The surface covered by this nanobody lay on a bacterial addiction module toxin of the RelE/StbE family, where a strand near the start of the chain runs beside a helical face. It offered exposed backbone for hydrogen bonding, a hydrophobic patch and a rim of charged side chains. The nanobody approached it mainly through its third binding loop, CDR3.

Target sequence: MPWGVKLKTGAAKAINKLDKPVRDRIKTFLAQLAEQDNPRINGKALQGKLSAYWRYRVGDYRLICQIQDDELIVLVVELGHRKDVYRDKH

Starting nanobody: QVQLVETGGGLVQTGGSLRLSCKASGRTFSINSMGWFRQAPGKERDFVAKISWRSGSTTYADSVKGRFTISRDNASNMVYLLMNNLKPEDTAVYYCAAAPFSTDDDYFPVYYHYWGQGTQVTVSS

Here is the predicted structure of the unmutated complex.
């Protein structure tokens, strides 16, 4: 059963602010993610207090996600440049 | 890898009705949201309506609320836009669009990855 992909409002607004080439790469990645039977293959679990979160990399950008197995949804909670993404985790 | 084809455009009198259709084909598993946009000559592409693929929830631009209805048929991968009470300002090329994600704030064309070629709707006075 295919997984859904949802962006929290803040992550969606971050896409709107990106330069077109980067935005297009991220949209292509999200389309590929939505086609996966196992969303965890192309990402990595975060450690420690963030162990409930999953991270994907698209160039210098990071998508921080909750994988909601019961709903079959990958929820993107944060999207941004690698230097910015981990600063406001809480 | 998703192709969108719009049909149902045409010429209609003020107060009339039209139903637009959009057929999605290809790797449609990647679709999480579908919607309609329109572009009048010399103007930017404007949001009209969207429907979330999984939940079925709908959102409308204020200018079309109460007159337009978006719906879907999951079995046929079709999305429809029923346009009632048409006005001259509704004249535009109407585009079907699909996004690989859903969000609560999906009014902008930049969120949509796949686009149809468009269908002309002309509303005469």
């Amino acid at each position: 059963m295919p997984w859904g992909v949802k962006l929290k409002t803040g992550a969606a607004k971050a896409i709107n602010k990106l330069d077109k080439p980067v935005r297009d790469r991220i949209k292509t990645f999200l389309a590929q993610l939505a086609e996966q039977d196992n969303p965890r293959i192309n990402g990595k679990a975060l450690q420690g207090k963030l162990s409930a979160y999953w991270r994907y990399r698209v160039g210098d950008y990071r998508l921080i996600c909750q994988i909601q197995d019961d709903e079959l949804i990958v929820l993107v909670v944060e999207l941004g440049h690698r230097k910015d993404v981990y600063r406001d985790k809480h | 890898q998703v192709q969108l084809v719009e049909t149902g455009g045409g010429l209609v009198q003020t107060g009339g009705s039209l139903r637009l259709s959009c057929k999605a084909s290809g790797r449609t598993f990647s679709i999480n949201s579908m919607g309609w946009f329109r572009q009048a000559p010399g103007k930017e592409r404007d949001f009209v309506a969207k429907i979330s693929w999984r939940s079925g929830s709908t959102t409308y631009a204020d200018s079309v609320k109460g007159r337009f209805t978006i719906s879907r048929d999951n079995a046929s991968n079709m999305v429809y836009l029923l346009m009632n009470n048409l006005k001259p300002e509704d004249t535009a090329v109407y585009y079907c669009a699909a996004a690989p994600f859903s969000t609560d704030d999906d009014y902008f064309p930049v969120y949509y990855h796949y686009w149809g070629q468009g269908t002309q709707v002309t509303v005469s006075s």

All structures and binding outcomes here were computed, not measured. Residues are numbered sequentially along each chain, without an antibody numbering scheme, and every swap was made in the nanobody.

The first step changed valine 110 to glutamate and tyrosine 112 to tryptophan. Val110 had rested against the toxin's Asn16 and Arg23, and both residues had hydrogen-bonded through their backbones to its Lys27. The predicted effect, relative to the starting design, was to reduce binding sharply. No reliable bound structure emerged, so the cause could not be traced.

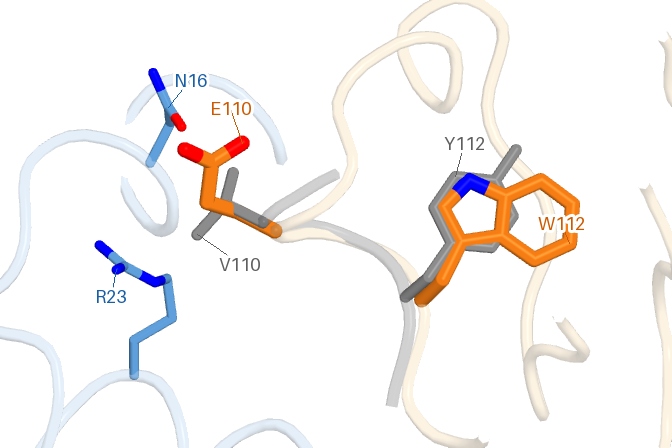
Valine 110 to glutamate and tyrosine 112 to tryptophan near target Asn16 and Arg23, with old side chains gray, new ones orange and target residues blue. The close-ups each come from a single predicted structure, whose polar contacts are dashed; the description keeps to bonds found in a majority of the models.

The next step changed aspartate 105 to leucine and phenylalanine 108 to leucine. Asp105 had only grazed the toxin's Thr9 and Lys13, and Phe108 had made no lasting contact. Predicted binding surpassed that of the starting design. Leu105 settled against target Thr9, Ala12 and Lys13, while Leu108 brushed Asn16. Leucine plausibly suited this helical patch, since alanine and the stem of lysine offer nonpolar surface, although neither swap was tested alone. Both were carried forward.

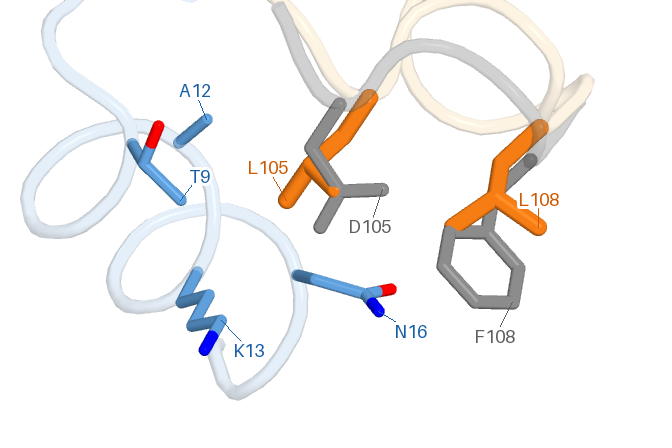
Aspartate 105 to leucine and phenylalanine 108 to leucine, with target Thr9, Ala12, Lys13 and Asn16.

Phenylalanine 29 to alanine was then paired with tyrosine 112 to asparagine. Phe29, in CDR1, had lain against the toxin's Pro2 and Glu35, and Tyr112 had bonded to its Lys27. This variant was predicted to bind about as well as the best design so far, which stayed in place. Ala29 scarcely reached target Pro2, but Asn112 kept the backbone bond, suggesting that neither aromatic ring was essential.

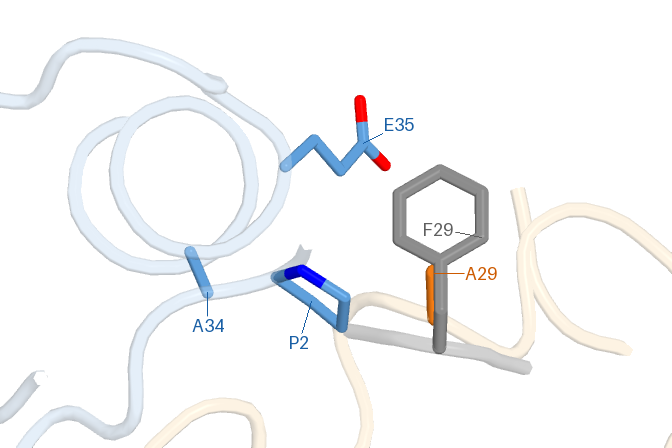
Phenylalanine 29 to alanine, with target Pro2, Ala34 and Glu35.

The following step changed phenylalanine 29 to proline, proline 100 to phenylalanine and leucine 108 to valine. The old residues had met the toxin at Pro2 and Glu35, at Leu30 and Ala31, and lightly at Asn16, respectively. In silico, the swaps lowered affinity, and they were dropped. Phe100 kept only target Ala31, Pro29 just skimmed Pro2, and Val108 lost contact. Removing the rigid proline at 100 may have loosened CDR3.

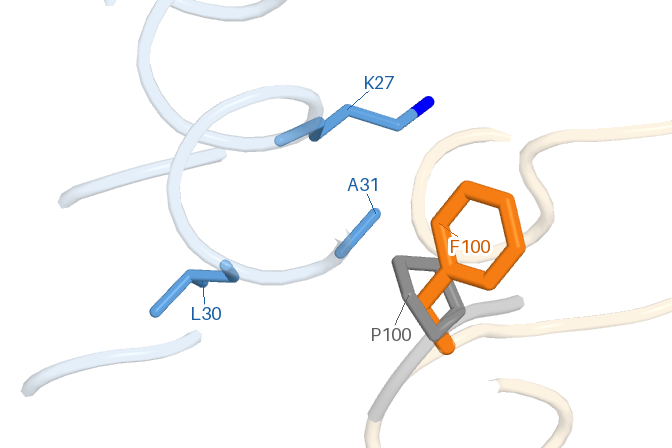
Proline 100 to phenylalanine, with target Lys27, Leu30 and Ala31.

Next came threonine 103 to proline, aspartate 104 to glutamate and tyrosine 112 to asparagine. Thr103 had sat against the toxin's Ala12, Asp104 had grazed Thr9, and Tyr112 had bonded to Lys27. The variant was expected to bind far more weakly than the best design so far, and no credible complex was found. Because Asn112 had been tolerated earlier, suspicion fell on the other swaps. Proline might have distorted the backbone beside the nanobody's Ser102, which paired with the toxin's strand.

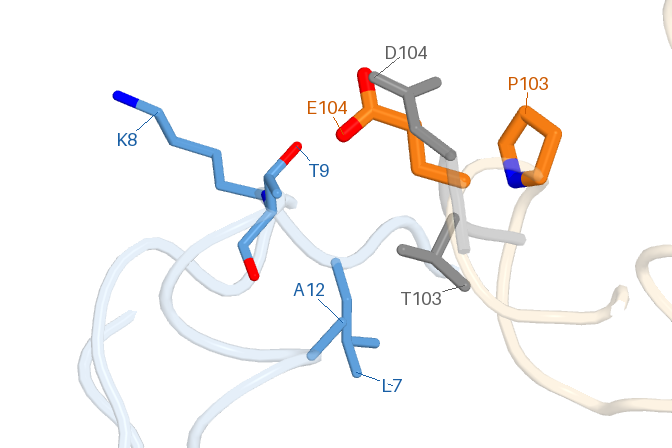
Threonine 103 to proline and aspartate 104 to glutamate, laid onto the earlier design's pose, with target Leu7, Lys8, Thr9 and Ala12.

Another step combined threonine 103 to valine with valine 110 to glutamate. The old side chains had touched the toxin's Ala12 and Arg23, respectively. Predicted affinity declined steeply, and the nanobody could not be placed with confidence. Valine resembles threonine in shape but lacks its hydroxyl, which may have mattered, though that effect could not be separated from the glutamate's.

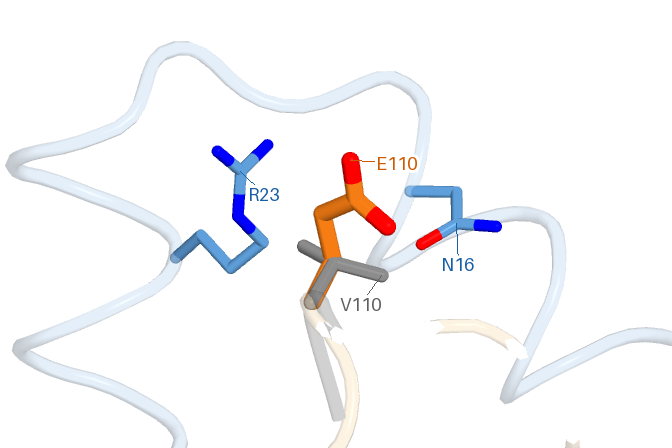
Valine 110 to glutamate, with target Asn16 and Arg23.

Asparagine 32 to phenylalanine, serine 102 to glycine and leucine 105 to glycine followed. On the toxin, Asn32 had touched Gly4 and bonded to the backbone of Val5, Ser102 had paired with Val5 and Leu7, and Leu105 had covered Thr9, Ala12 and Lys13. The computed effect was to weaken binding greatly. Phe32 lay against target Gly4 and Lys6 without the hydrogen bond, Gly102 kept the pairing, and Gly105 lost contact altogether. An uncovered helix and a more flexible loop were likely contributors.

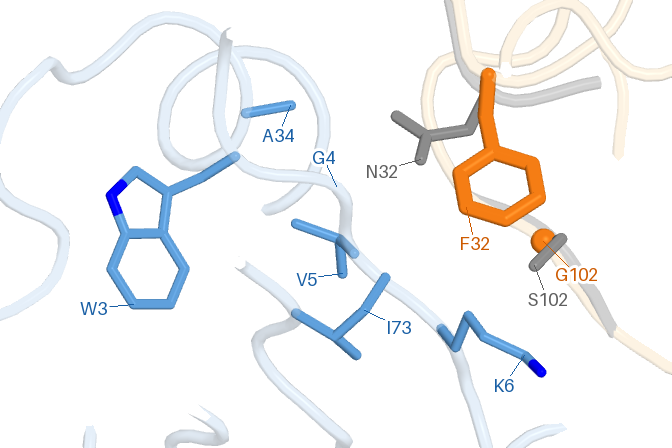
Asparagine 32 to phenylalanine and serine 102 to glycine, with target residues including Gly4, Val5 and Lys6.

The next swaps were phenylalanine 101 to valine and threonine 103 to isoleucine. Phe101 had nestled among the toxin's Val5, Leu7 and Leu30, and Thr103 had touched Ala12. Predicted binding trailed far behind that of the best design so far, with no trustworthy bound structure. Valine was probably too short to fill the hydrophobic patch, although the change at 103 could also have been responsible.

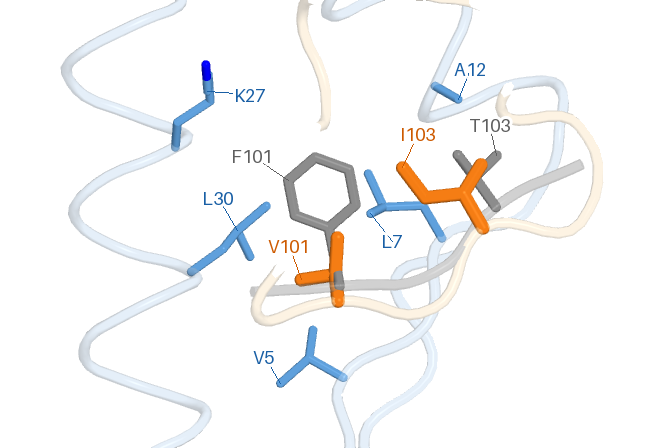
Phenylalanine 101 to valine and threonine 103 to isoleucine, with target Val5, Leu7, Ala12, Lys27 and Leu30.

Proline 100 to valine, serine 102 to asparagine and valine 110 to alanine were tried together. Pro100 had contacted the toxin's Leu30 and Ala31, Ser102 its strand, and Val110 its Arg23 and Lys27. This variant bound less well in the model. Asn102 kept the strand pairing and added target Lys6, and Ala110 preserved the old contacts. Val100, however, only brushed target Val5 and Ala31, and CDR1 lost its close fit against Glu35. Proline again seemed useful for seating the loop.

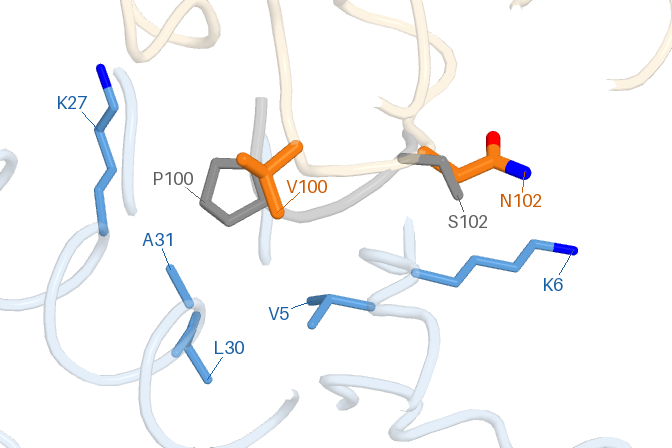
Serine 102 to asparagine and proline 100 to valine, with target Val5, Lys6, Lys27, Leu30 and Ala31.

A further step changed arginine 54 to asparagine and histidine 113 to glutamate. Arg54, in CDR2, had touched the toxin's Gly4 and bonded to the backbone of Glu71, while His113 had leaned on Lys27. The calculation indicated that these swaps would lower affinity. Asn54 made only glancing contact with target Pro2 and Gly4. Glu113 formed a salt bridge with target Lys27 but also approached Asp24, whose like charge may have offset the attraction.

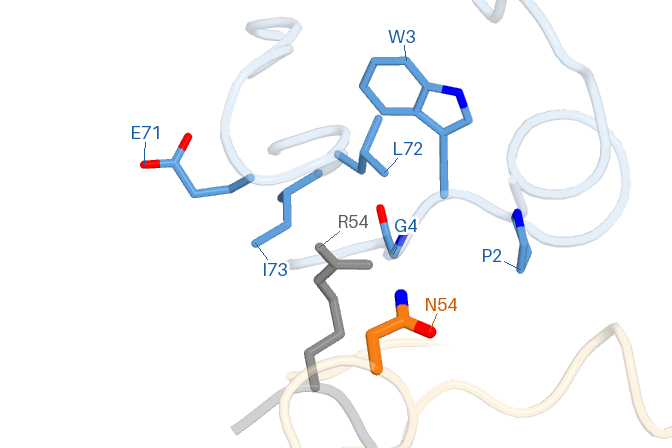
Arginine 54 to asparagine, with target residues including Pro2, Gly4 and Glu71.

Valine 110 to glutamate was then combined with tyrosine 111 to leucine. Val110 had contacted the toxin's Arg23 and Lys27, while Tyr111 had lain over Ala12, Ile15 and Asn16 and bonded to the backbone of Ala12. The variant was expected to bind more tightly than the best design so far, and both swaps were kept. Glu110 retained valine's contacts, with no salt bridge evident. Leu111 fitted against target Ile15 and Asn16, and the nanobody's Leu108 closed in on Asn16. Since Glu110 had featured in two much poorer variants, its effect apparently depended on its neighbors, and the smaller leucine may have made room for it.

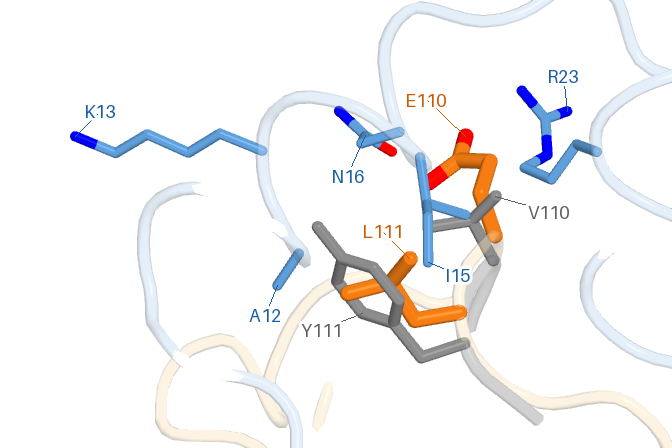
Tyrosine 111 to leucine and valine 110 to glutamate, with target Ala12, Lys13, Ile15, Asn16 and Arg23.

The subsequent step changed glutamate 110 to tryptophan and histidine 113 to glutamine. Their predecessors had rested on the toxin's Arg23 and Lys27, respectively. Predicted affinity fell a long way. Trp110 spread onto target Ile15 and hydrogen-bonded to Asn16, but the nanobody's Leu111 lost both of those partners, and Gln113 hardly reached target Lys27 and Ala31. The large ring appeared to displace a well-fitted neighbor.

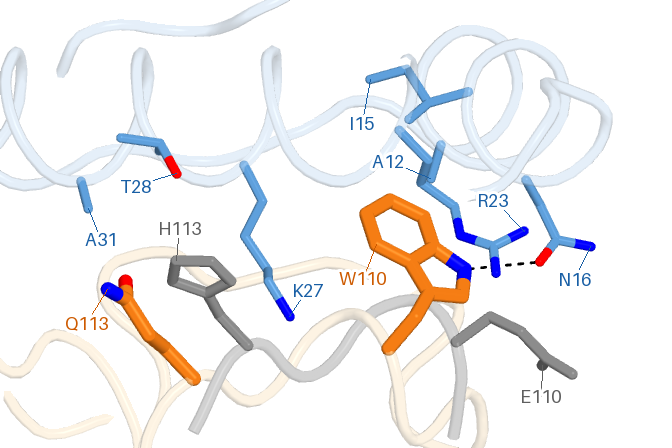
Glutamate 110 to tryptophan and histidine 113 to glutamine, with target residues including Ile15, Asn16, Arg23 and Lys27.

Serine 30 to isoleucine was next paired with histidine 113 to glutamate. Ser30 had touched the toxin's Ala34 and Glu35, and His113 its Lys27. The modelled effect was to reduce binding. Both new residues kept those partners, and Glu113 added a salt bridge to target Lys27, so the contacts did not explain the decline.

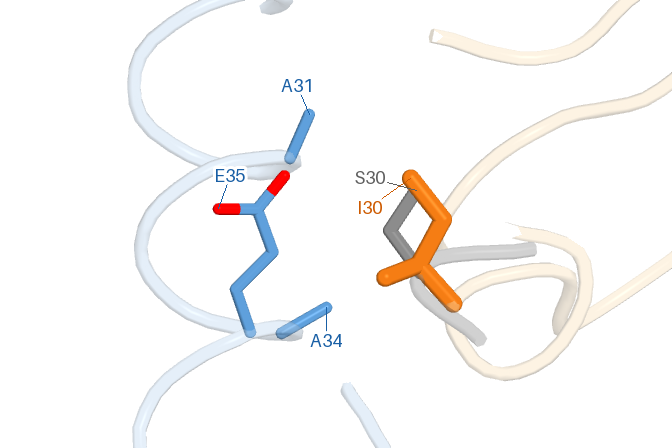
Serine 30 to isoleucine, with target Ala31, Ala34 and Glu35.

Then came serine 52 to lysine, arginine 54 to lysine and alanine 99 to leucine. Only Arg54 had steadily engaged the toxin, touching Gly4 and bonding to the backbones of Pro2 and Glu71. Predicted binding exceeded that of the best design so far, and all three swaps were carried forward. None of the new side chains made lasting target contact, and the nanobody's Asn32 let go of the strand. Elsewhere, its Gln1 bonded to target Glu35, its Ser102 met Lys6, and its His113 reached Thr28. The benefit was presumably indirect, perhaps a reseating of the loops.

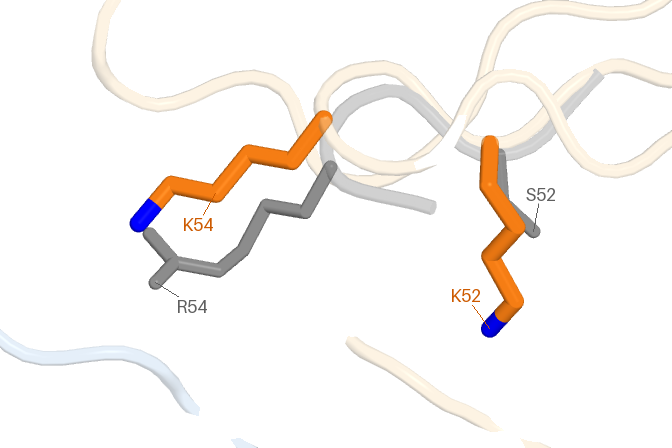
Arginine 54 to lysine and serine 52 to lysine, with the old binder laid onto the new pose and no target residue near enough to draw.

The next step changed arginine 27 to asparagine, glutamate 110 to tyrosine and histidine 113 to lysine. Arg27 had formed a salt bridge with the toxin's Glu35, Glu110 had contacted Arg23 and Lys27, and His113 had spanned Lys27, Thr28 and Ala31. The variant was predicted to bind much less well and gave no dependable complex. Losing the salt bridge, adding bulk at 110 and putting a positive charge beside target Lys27 were all possible causes.

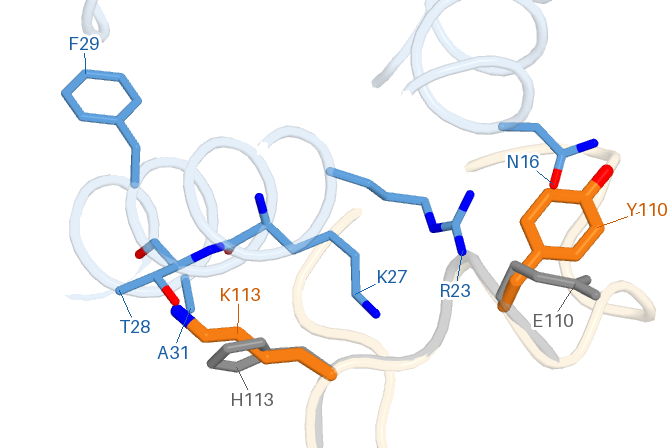
Glutamate 110 to tyrosine and histidine 113 to lysine, laid onto the earlier design's pose, with target residues including Asn16, Arg23, Lys27 and Thr28.

Aspartate 104 to threonine and histidine 113 to tryptophan followed. Asp104 had hydrogen-bonded to the toxin's Thr9, and His113 had lain along Lys27, Thr28 and Ala31. In silico, the pair lowered affinity drastically, leaving the binding position uncertain. Histidine may have fitted this helix unusually well, as smaller, larger and charged replacements had all accompanied predicted losses.

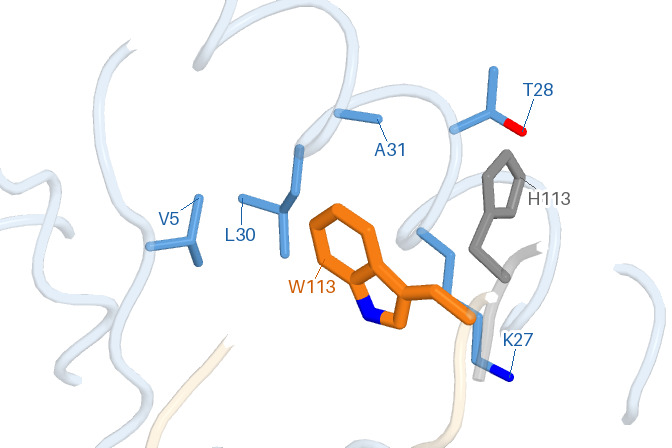
Histidine 113 to tryptophan, with target residues including Lys27, Thr28 and Ala31.

Serine 30 to arginine was then tried with glutamate 110 to tryptophan. Ser30 had touched the toxin's Ala34, and Glu110 its Arg23 and Lys27. The variant was expected to bind far more weakly than the best design so far. Arg30 bonded to the backbone of target Ala34 and lay against Glu35, while the nanobody's Arg27 lost its salt bridge there. Trp110 covered target Ile15, Asn16, Arg23 and Lys27 but gave up the backbone bond to Lys27. The new contacts seemed to come at the expense of more useful ones.

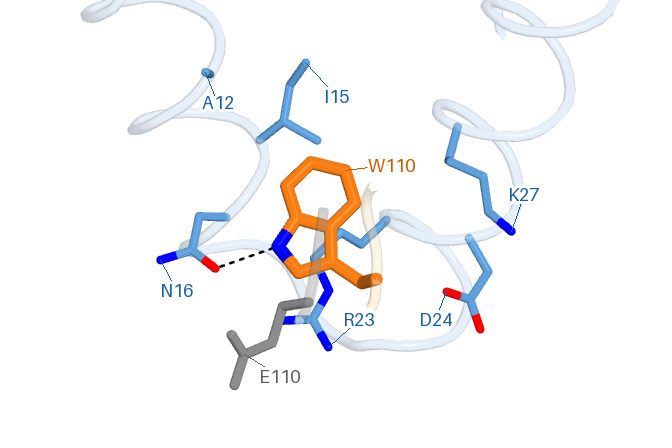
Glutamate 110 to tryptophan, with target residues including Ile15, Asn16, Arg23 and Lys27.

Another step changed threonine 103 to leucine and tyrosine 114 to arginine. Thr103 had lightly touched the toxin's Leu7 and Ala12, and Tyr114 its Ala31 and Glu35. Computed affinity declined heavily. Leu103 pressed against target Leu7, but Arg114 found no steady partner, and the nanobody's contacts with target Pro2 and Glu35 thinned. Either swap might have shifted the loops, though every variant lacking Thr103 had fared badly.

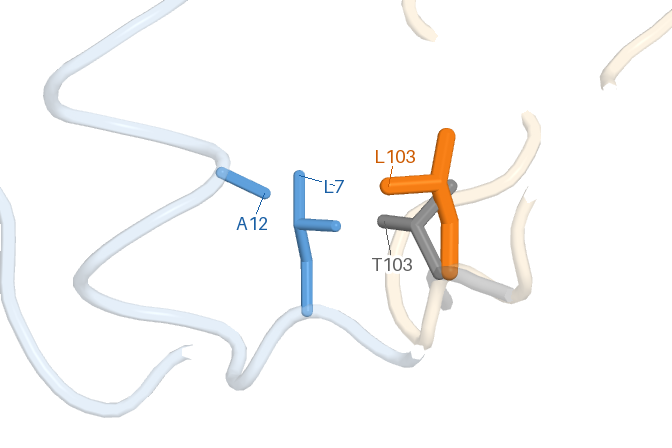
Threonine 103 to leucine, with target Leu7 and Ala12.

The best design overall was the one made by adding Lys52, Lys54 and Leu99, which also carried Leu105, Leu108, Glu110 and Leu111. It was predicted to bind far better than the starting nanobody, with a confidently modelled interface.

Final nanobody: QVQLVETGGGLVQTGGSLRLSCKASGRTFSINSMGWFRQAPGKERDFVAKIKWKSGSTTYADSVKGRFTISRDNASNMVYLLMNNLKPEDTAVYYCAALPFSTDLDYLPELYHYWGQGTQVTVSS

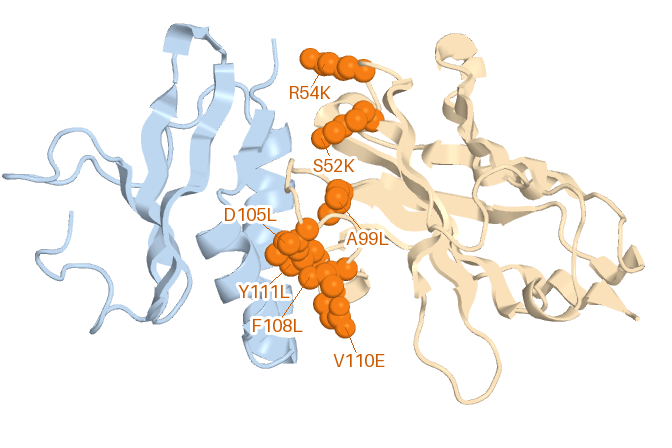
The whole final complex, with the target pale blue, the nanobody pale orange and side chains that differ from the start as orange spheres.

The predictions favored a binder whose CDR3 paired with the toxin's strand and covered the adjoining helices. At the center, an aromatic Phe101 filled the patch of target Val5, Leu7 and Leu30, flanked by a rigid Pro100 and the backbone bonds of Ser102. Medium-sized hydrophobic side chains suited positions 105 and 111, facing target Ala12 and Lys13, and Ile15 and Asn16, respectively. Around the rim, the predictions favored Asp104 bonded to target Thr9, a compact histidine at 113 against target Lys27, Thr28 and Ala31, and a positive Arg27 opposite target Glu35, with a small residue at 30. Positions 110 and 112 held target Lys27 through their backbones, and glutamate at 110 was favored only alongside Leu111.

The predictions argued against large aromatic rings at 110, glycine at 105, shrinking Phe101, and replacing Pro100, Thr103 or His113. Because swaps always came in groups, these preferences remained inferences. An extra contact or salt bridge did not by itself raise predicted affinity, and a side chain seemed to serve best when it fitted its own patch while leaving its neighbors in place.